A phenylalanine on one helix of Alba, a DNA/RNA-binding protein from Thermoproteota, marks the site considered here. Nonpolar side chains lie beside it, with lysines and arginines around the edges.

Target sequence: MATEQTILVGKKPTTNYVIATVMAFNAGVKKVVLKARGAAISKAVSTAVMVRDRFLPGKVQIKDIKLLSDKVQGQGGRERTVAAIEVVLEMA

The starting design is a helical minibinder of 64 residues: NEIRRMLIILRKVLDPEAFRLLLELLKGMSREEIIKFLEDLLEALEEEENEEEDGEDDDEDGYQ

A model of the two together, with the target as the first chain:
């Protein structure tokens, strides 16, 4: 069915996202997009490099990185702008 | 035995959903691949725990 899967990276340990990413590729997904905002951006980057370098070495490439500005509802309903990232991983 | 010990540790620290996915993933691996994968996971967990304890002033939130 899906050739692409999106994983939203949050506050869980990085290894949770690594496992999900590797499982997606093992199930036949060809492209995984890691999405994160704010402090979670570091975790998304860590997940991507761990998958590429440690868990699936020689099998996965980081094909694209998009840097975005997202708007979120802050305290009191006030909008805030936060940095966001999309990291695209593909089977090599 | 060696694999079992690593799984016991991982079961305690991973979310139940992540642990379930891990078990499904391991079904397709050889013994050597399983050992390497689990060792790499445990090492990554240890590295991340040390980073959280060593942080000075990092208080930005992500999606959660």
């Amino acid at each position: 069915m899906a050739t692409e899967q999106t994983i939203l990276v949050g506050k869980k340990p990085t290894t949770n996202y690594v496992i999900a990413t590797v499982m997606a590729f093992n199930a036949g997904v060809k492209k995984v997009v890691l999405k994160a905002r704010g402090a979670a951006i570091s975790k998304a980057v860590s997940t991507a490099v761990m998958v590429r370098d440690r868990f699936l070495p020689g099998k996965v490439q980081i094909k694209d990185i998009k840097l975005l500005s997202d708007k979120v509802q802050g305290q009191g309903g006030r909008e805030r702008t936060v940095a966001a990232i999309e990291v695209v991983l593909e089977m090599a | 035995n060696e694999i079992r010990r690593m799984l016991i540790i991982l079961r305690k620290v991973l979310d139940p959903e992540a642990f379930r996915l891990l078990l499904e993933l391991l079904k397709g691996m050889s013994r050597e691949e399983i050992i390497k994968f689990l060792e790499d996971l445990l090492e990554a967990l240890e590295e991340e725990e040390n980073e959280e304890e060593d942080g000075e002033d990092d208080d930005e939130d992500g999606y959660q």

All structures and binding outcomes below are computed, with no affinity measurements behind them. At the start, the binder's third helix covers that phenylalanine, Phe55, and its second helix lies along target residues Asn16 to Asn26.

## Candidate 1: D15Y

Binder Asp15, in the loop after the first helix, forms a salt bridge with target Lys12. Once D15Y is introduced, the predicted interaction weakens. The tyrosine rests against target Lys12 and Pro13 and makes a backbone hydrogen bond to Asn16. A bulky ring may suit this loop poorly, and the charge pair is gone too. The starting sequence remains the working design.

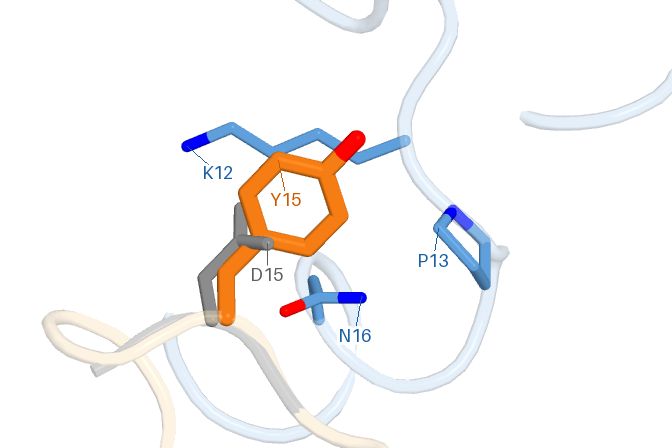
D15Y beside target Lys12, Pro13 and Asn16, with the old side chain in gray, the new one in orange and target residues in blue. Only one of the repeated predictions is pictured each time, with dashes for its possible hydrogen bonds; only those that persist from model to model count as bonds in the text.

## Candidate 2: L25I

Leu25, on the binder's second helix, touches target Val22, Met23 and Asn26. The L25I variant outperforms the working design in predicted binding. Isoleucine keeps Val22 and Met23 and trades polar Asn26 for Ile19, so its branched shape probably matches this nonpolar patch better. L25I is carried forward.

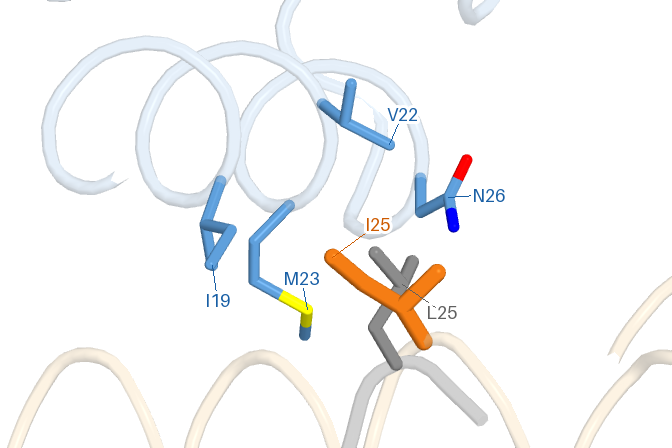
L25I with target Ile19, Val22, Met23 and Asn26.

## Candidate 3: D58E

Asp58, in the binder's acidic tail, has no lasting contact with the target. The modelled grip of the D58E variant neither tightens nor loosens appreciably. The longer glutamate reaches target Ala39, which apparently adds little, and the substitution is not kept.

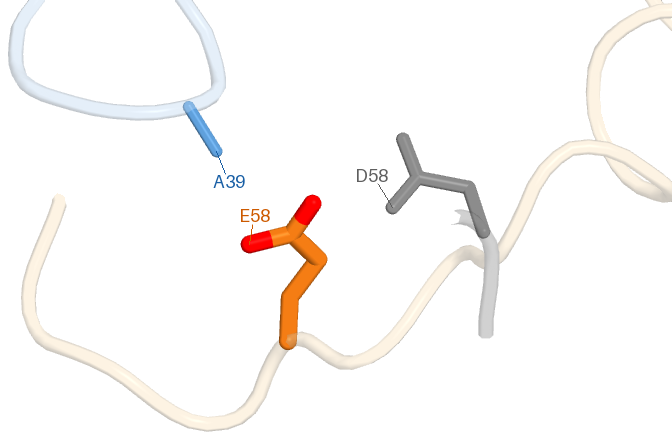
D58E near target Ala39, with the old binder laid onto the new pose.

## Candidate 4: D15E, E47L, E48D

In the working design, binder Asp15 pairs with target Lys12 and makes a backbone hydrogen bond to Asn16. On the third helix, binder Glu47 pairs with target Arg54, while binder Glu48 touches target Pro13, hydrogen-bonds to Thr14 and pairs with Lys43. Together, D15E, E47L and E48D yield a binder expected to grip less firmly than the working design.

The binder shifts, and each substituted position loses its salt bridge, with Leu47 only grazing target Met50. Binder Asp40 picks up target Arg54, but binder Leu45 leaves target Thr15. Lost charge pairing is a plausible cause, though it cannot be assigned to one substitution. None is kept.

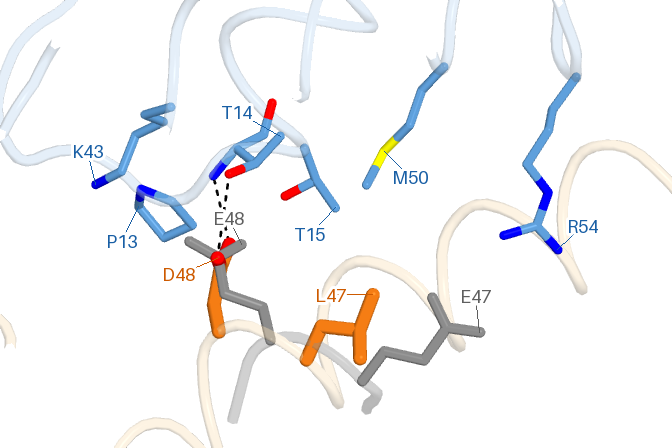
E48D and E47L with target Pro13, Thr14, Thr15, Lys43, Met50 and Arg54.

## Candidate 5: A18Q, D40F, L41M, E43D

Binder Ala18 touches target Asn16. On the binder's third helix, Asp40 lies against target Phe55, Leu41 meets target Thr15, Ile19 and Phe55, and Glu43 pairs with target Arg54. With A18Q, D40F, L41M and E43D, the binder is predicted to bind far more loosely. It cannot be placed reliably on the target, so no new contacts explain the loss; crowding around Phe55 is one possibility. The working design stands.

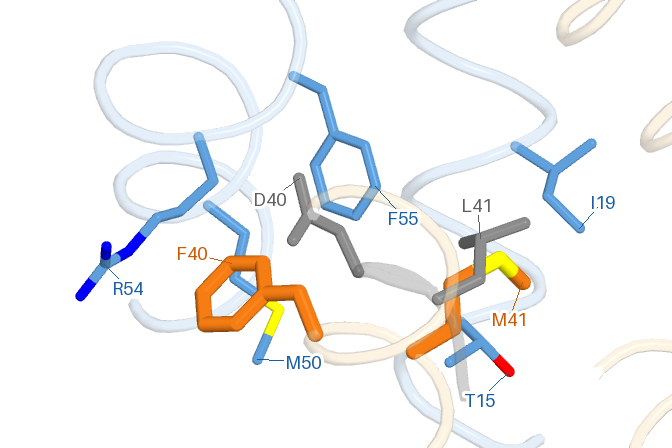
L41M and D40F with target Thr15, Ile19, Met50, Arg54 and Phe55.

## Candidate 6: I25S, L45S, E52Y

Binder Ile25 covers target Ile19, Val22 and Met23, binder Leu45 touches target Thr15, and Glu52 in the binder's tail pairs with target Lys43. Once I25S, L45S and E52Y are introduced, the computed interaction weakens sharply.

Ser25 and Ser45 only brush target Met23 and Thr15, respectively, and Tyr52 offers Lys43 a hydrogen bond in place of the salt bridge. Small polar serines probably leave nonpolar surface uncovered, and new contacts from binder Leu14 to target Thr15 and Asn16 do not compensate. The set is dropped.

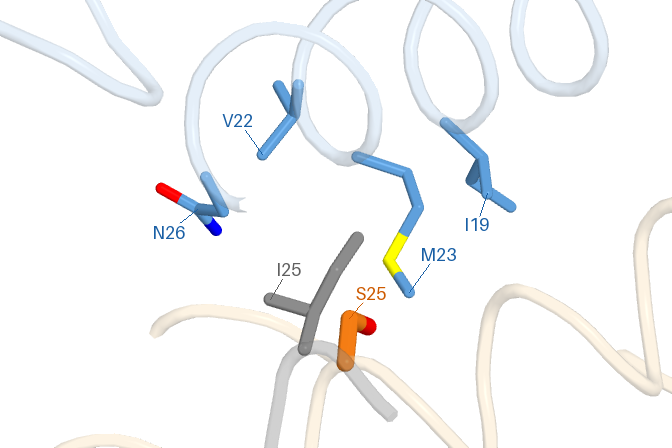
I25S with target Ile19, Val22, Met23 and Asn26.

## Candidate 7: G62A

Gly62, near the end of the binder's tail, has no regular partner on the target. The G62A variant's predicted binding roughly parallels that of the working design. Alanine finds no partner either, which likely explains the result, and glycine stays.

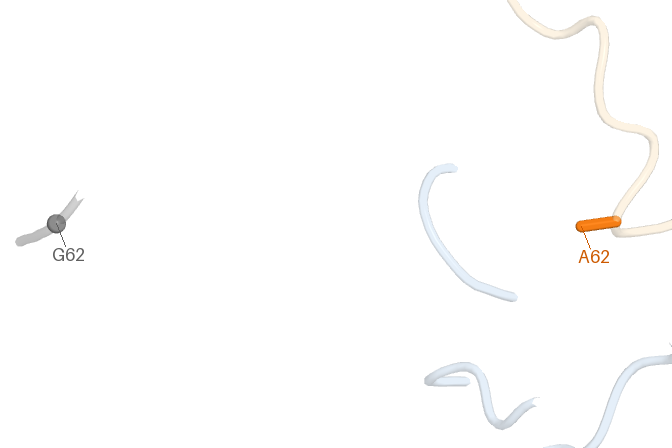
G62A, with the old binder laid onto the new pose and no target residue close enough to be drawn.

## Candidate 8: E48D

Binder Glu48 touches target Pro13, hydrogen-bonds to the backbone and side chain of Thr14, and pairs with Lys43. The modelled grip of the E48D variant loosens. Aspartate keeps the Thr14 hydrogen bonds but loses Pro13 and Lys43, and binder Leu45 comes away from target Thr15. Being one carbon shorter, it seems unable to serve Thr14 and Lys43 at once. Glu48 is retained.

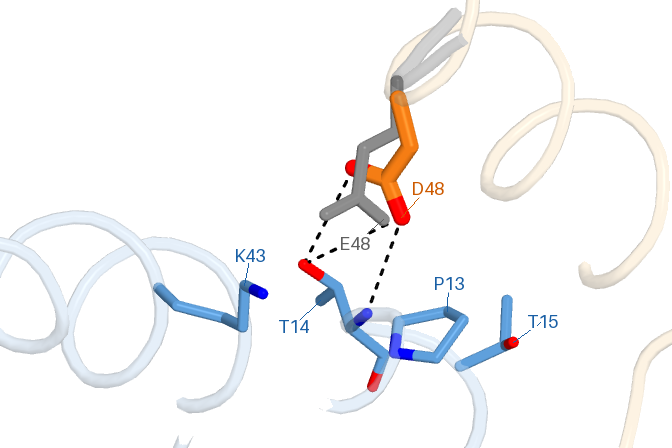
E48D with target Pro13, Thr14, Thr15 and Lys43.

## Candidate 9: D15W

Binder Asp15 holds target Lys12 by a salt bridge and Asn16 by a backbone hydrogen bond. D15W yields a binder predicted to grip less firmly than the working design. Tryptophan keeps the backbone bond and leans on both residues, but has no charge to offer. As with tyrosine, the extra aromatic surface appears to be a poor trade in this loop, and it is not kept.

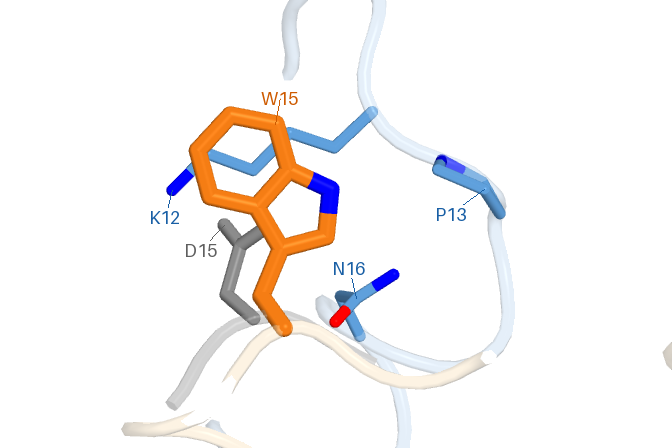
D15W with target Lys12, Pro13 and Asn16.

## Candidate 10: D15E, L41F, A44D

Binder Asp15 pairs with target Lys12, binder Leu41 sits among target Thr15, Ile19 and Phe55, and binder Ala44 touches target Met50. With D15E, L41F and A44D, binding is expected to be much looser. No dependable arrangement of the complex emerges. A ring at position 41 might overfill its space, and a carboxylate at 44 would be costly to bury beside methionine, but neither is tested alone. All three are discarded.

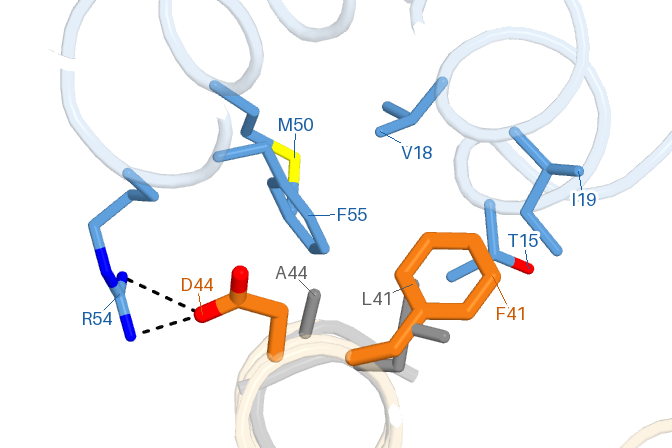
L41F and A44D with target Thr15, Val18, Ile19, Met50, Arg54 and Phe55.

## Candidate 11: D15E, L22Y, I25T, F37I

Binder Asp15 pairs with target Lys12, binder Leu22 and Ile25 share target Ile19, with Ile25 also reaching Val22 and Met23, and binder Phe37 meets target Phe55. Once D15E, L22Y, I25T and F37I are introduced, the predicted interaction weakens greatly. The binder's position is too uncertain for contacts to be read. Bringing hydroxyl groups into a nonpolar patch may contribute. The working design is unchanged.

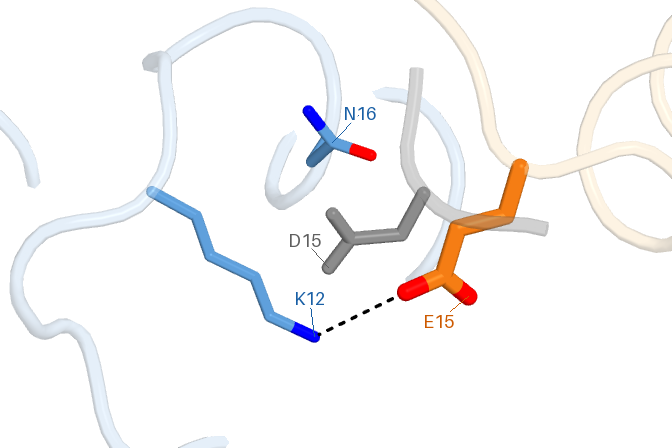
D15E with target Lys12 and Asn16.

## Candidate 12: A18I, L21M, A44V

On the binder's second helix, Ala18 touches target Asn16 and Leu21 touches target Met23; on its third, Ala44 touches target Met50. The variant with A18I, L21M and A44V outperforms the working design in computed binding.

The binder settles into a shifted position. Ile18 adds target Ile19, Met21 adds target Ala20, and Val44 adds target Thr14, Thr15 and Phe55. Binder Leu14 also gains target Thr15 and Asn16, while binder Ile25 and Glu48 give up target Ile19 and Pro13, respectively. Larger nonpolar side chains probably fill space that the alanines leave open, although each substitution's share is unknown. All three are carried forward.

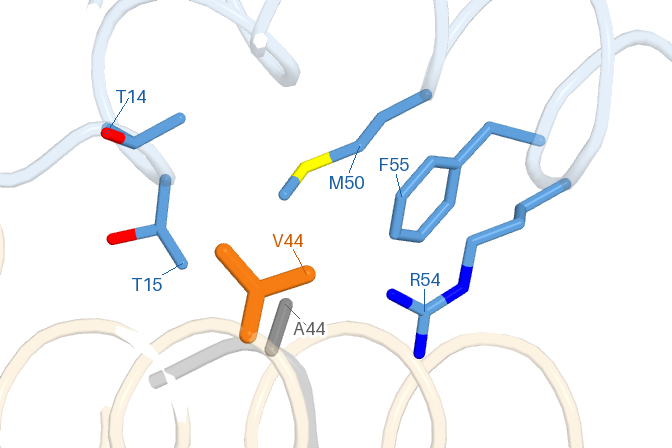
A44V with target Thr14, Thr15, Met50, Arg54 and Phe55.

## Candidate 13: M21Q, I25R, E48D

Binder Met21 lies against target Ala20 and Met23, binder Ile25 against target Val22 and Met23, and binder Glu48 links target Thr14 and Lys43. With M21Q, I25R and E48D, the modelled grip loosens markedly.

Gln21 and Arg25 retain only Met23, and Asp48 loses Lys43. Binder Glu24 leaves target Met23, though binder Glu43 now rests against target Arg54 and binder Leu45 gains a backbone hydrogen bond to target Thr15. Polar groups over the nonpolar patch probably compound the cost of the shorter acid. The set is not kept.

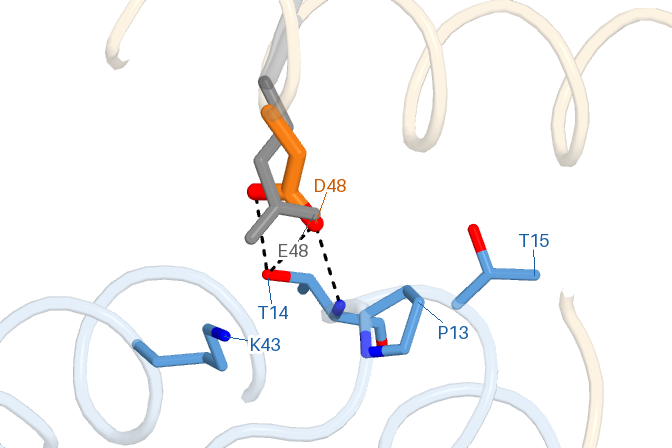
E48D beside target Pro13, Thr14, Thr15 and Lys43.

## Candidate 14: E48D

In the current working design, binder Glu48 still bonds to target Thr14 and Lys43 but no longer touches Pro13. E48D alone yields a binder expected to grip less firmly. Aspartate holds Thr14 and this time touches Pro13, yet again misses Lys43. That salt bridge is the loss common to both single-substitution tests, making it the likeliest cause. Glu48 stays.

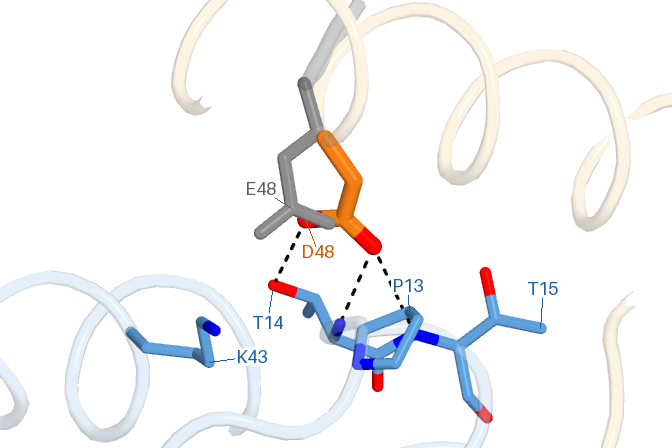
E48D among target Pro13, Thr14, Thr15 and Lys43.

## Candidate 15: D15A, I18V, V44R, E48P

Binder Asp15 engages target Lys12 and Asn16, and binder Ile18 covers target Asn16 and Ile19. Binder Val44 nestles among target Thr14, Thr15, Met50 and Phe55, a turn away from binder Glu48 and its bonds to Thr14 and Lys43. With D15A, I18V, V44R and E48P, predicted binding is far looser. There is no trustworthy placement to inspect. Arginine may be too large for the valine's niche, and proline both removes the acid and tends to disrupt helices. None is adopted.

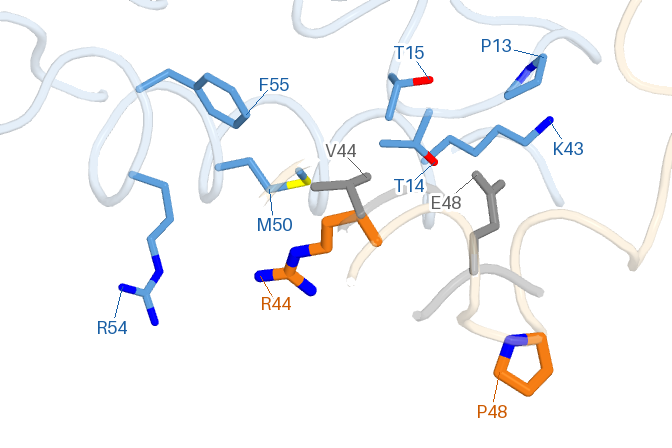
V44R and E48P with target Pro13, Thr14, Thr15, Lys43, Met50, Arg54 and Phe55.

## Candidate 16: L14F, L22W, L41S

Binder Leu14, Leu22 and Leu41 converge on target Ile19. Leu14 also touches target Thr15 and Asn16, and Leu41 touches target Thr15 and Phe55. Once L14F, L22W and L41S are introduced, the computed interaction weakens severely. The way the chains meet is left unresolved, but enlarging two leucines and shrinking another plausibly spoils the fit around Ile19. The leucines are retained.

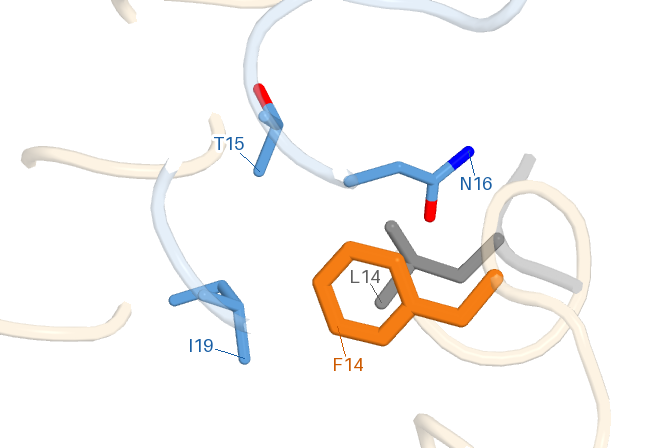
L14F with target Thr15, Asn16 and Ile19.

## Candidate 17: V13N, D15S, L45V, G62A

Val13, on the binder's first helix, grazes target Pro13 and Asn16. Binder Asp15 engages target Lys12 and Asn16, binder Leu45 touches target Thr15, and binder Gly62 has no settled contact. The variant with V13N, D15S, L45V and G62A outperforms the working design in predicted binding.

Asn13 gains a backbone hydrogen bond to target Asn16, and Ser15 keeps the existing one while giving up Lys12. Val45 and Ala62 only skim target Thr15 and Gly10, respectively. The added bond may help, but the gain cannot be assigned, and G62A alone made little difference earlier. The Lys12 salt bridge appears dispensable in this setting, which suggests that bulk contributes to the losses with aromatics at position 15. All four substitutions are kept.

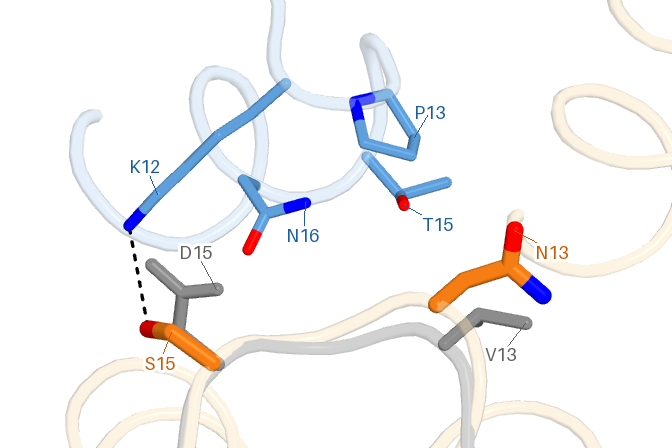
D15S and V13N with target Lys12, Pro13, Thr15 and Asn16.

## The final design and what the target favors

Candidate 17 is the best design overall and is predicted to bind far better than the start, with a confidently modelled interface. It carries V13N, D15S, A18I, L21M, L25I, A44V, L45V and G62A.

Final sequence: NEIRRMLIILRKNLSPEIFRMLLEILKGMSREEIIKFLEDLLEVVEEEENEEEDGEDDDEDAYQ

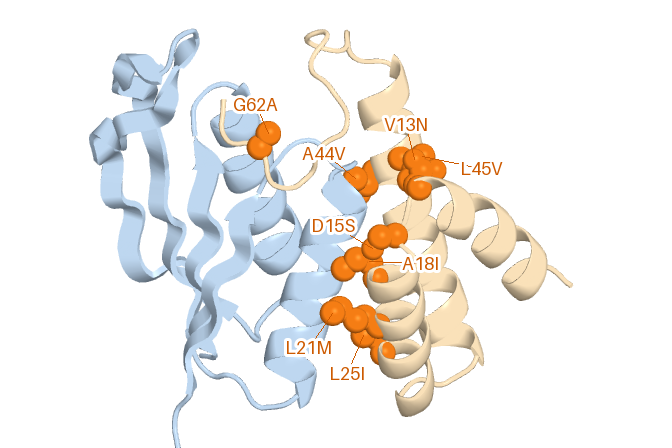
The whole final complex, with the target in pale blue, the binder in pale orange and side chains that differ from the start as orange spheres.

The predictions favor a nonpolar center built mostly from medium-sized side chains. Binder Leu14, Ile18, Leu22 and Leu41 surround target Ile19; binder Met21 and Ile25 cover target Met23; and binder Phe37, Leu41 and Val44 gather around target Phe55. Isoleucine over leucine at position 25 is the one gain shown in isolation, while Ile18, Met21 and Val44 are supported as a group.

At the rim, they favor a glutamate at binder position 48, long enough to join target Thr14 and Lys43. The best design also keeps binder Glu43 and Glu47 facing target Arg54, and has small polar residues at binder positions 13 and 15 making backbone hydrogen bonds to target Asn16. Conservative changes at tail positions 58 and 62 do little alone.

The predictions argue most directly against aromatics at binder position 15 and aspartate at 48. On the evidence of combined substitutions, they also disfavor polar or charged side chains at 21, 25, 41 and 44, and large rings at 14, 22 and 41.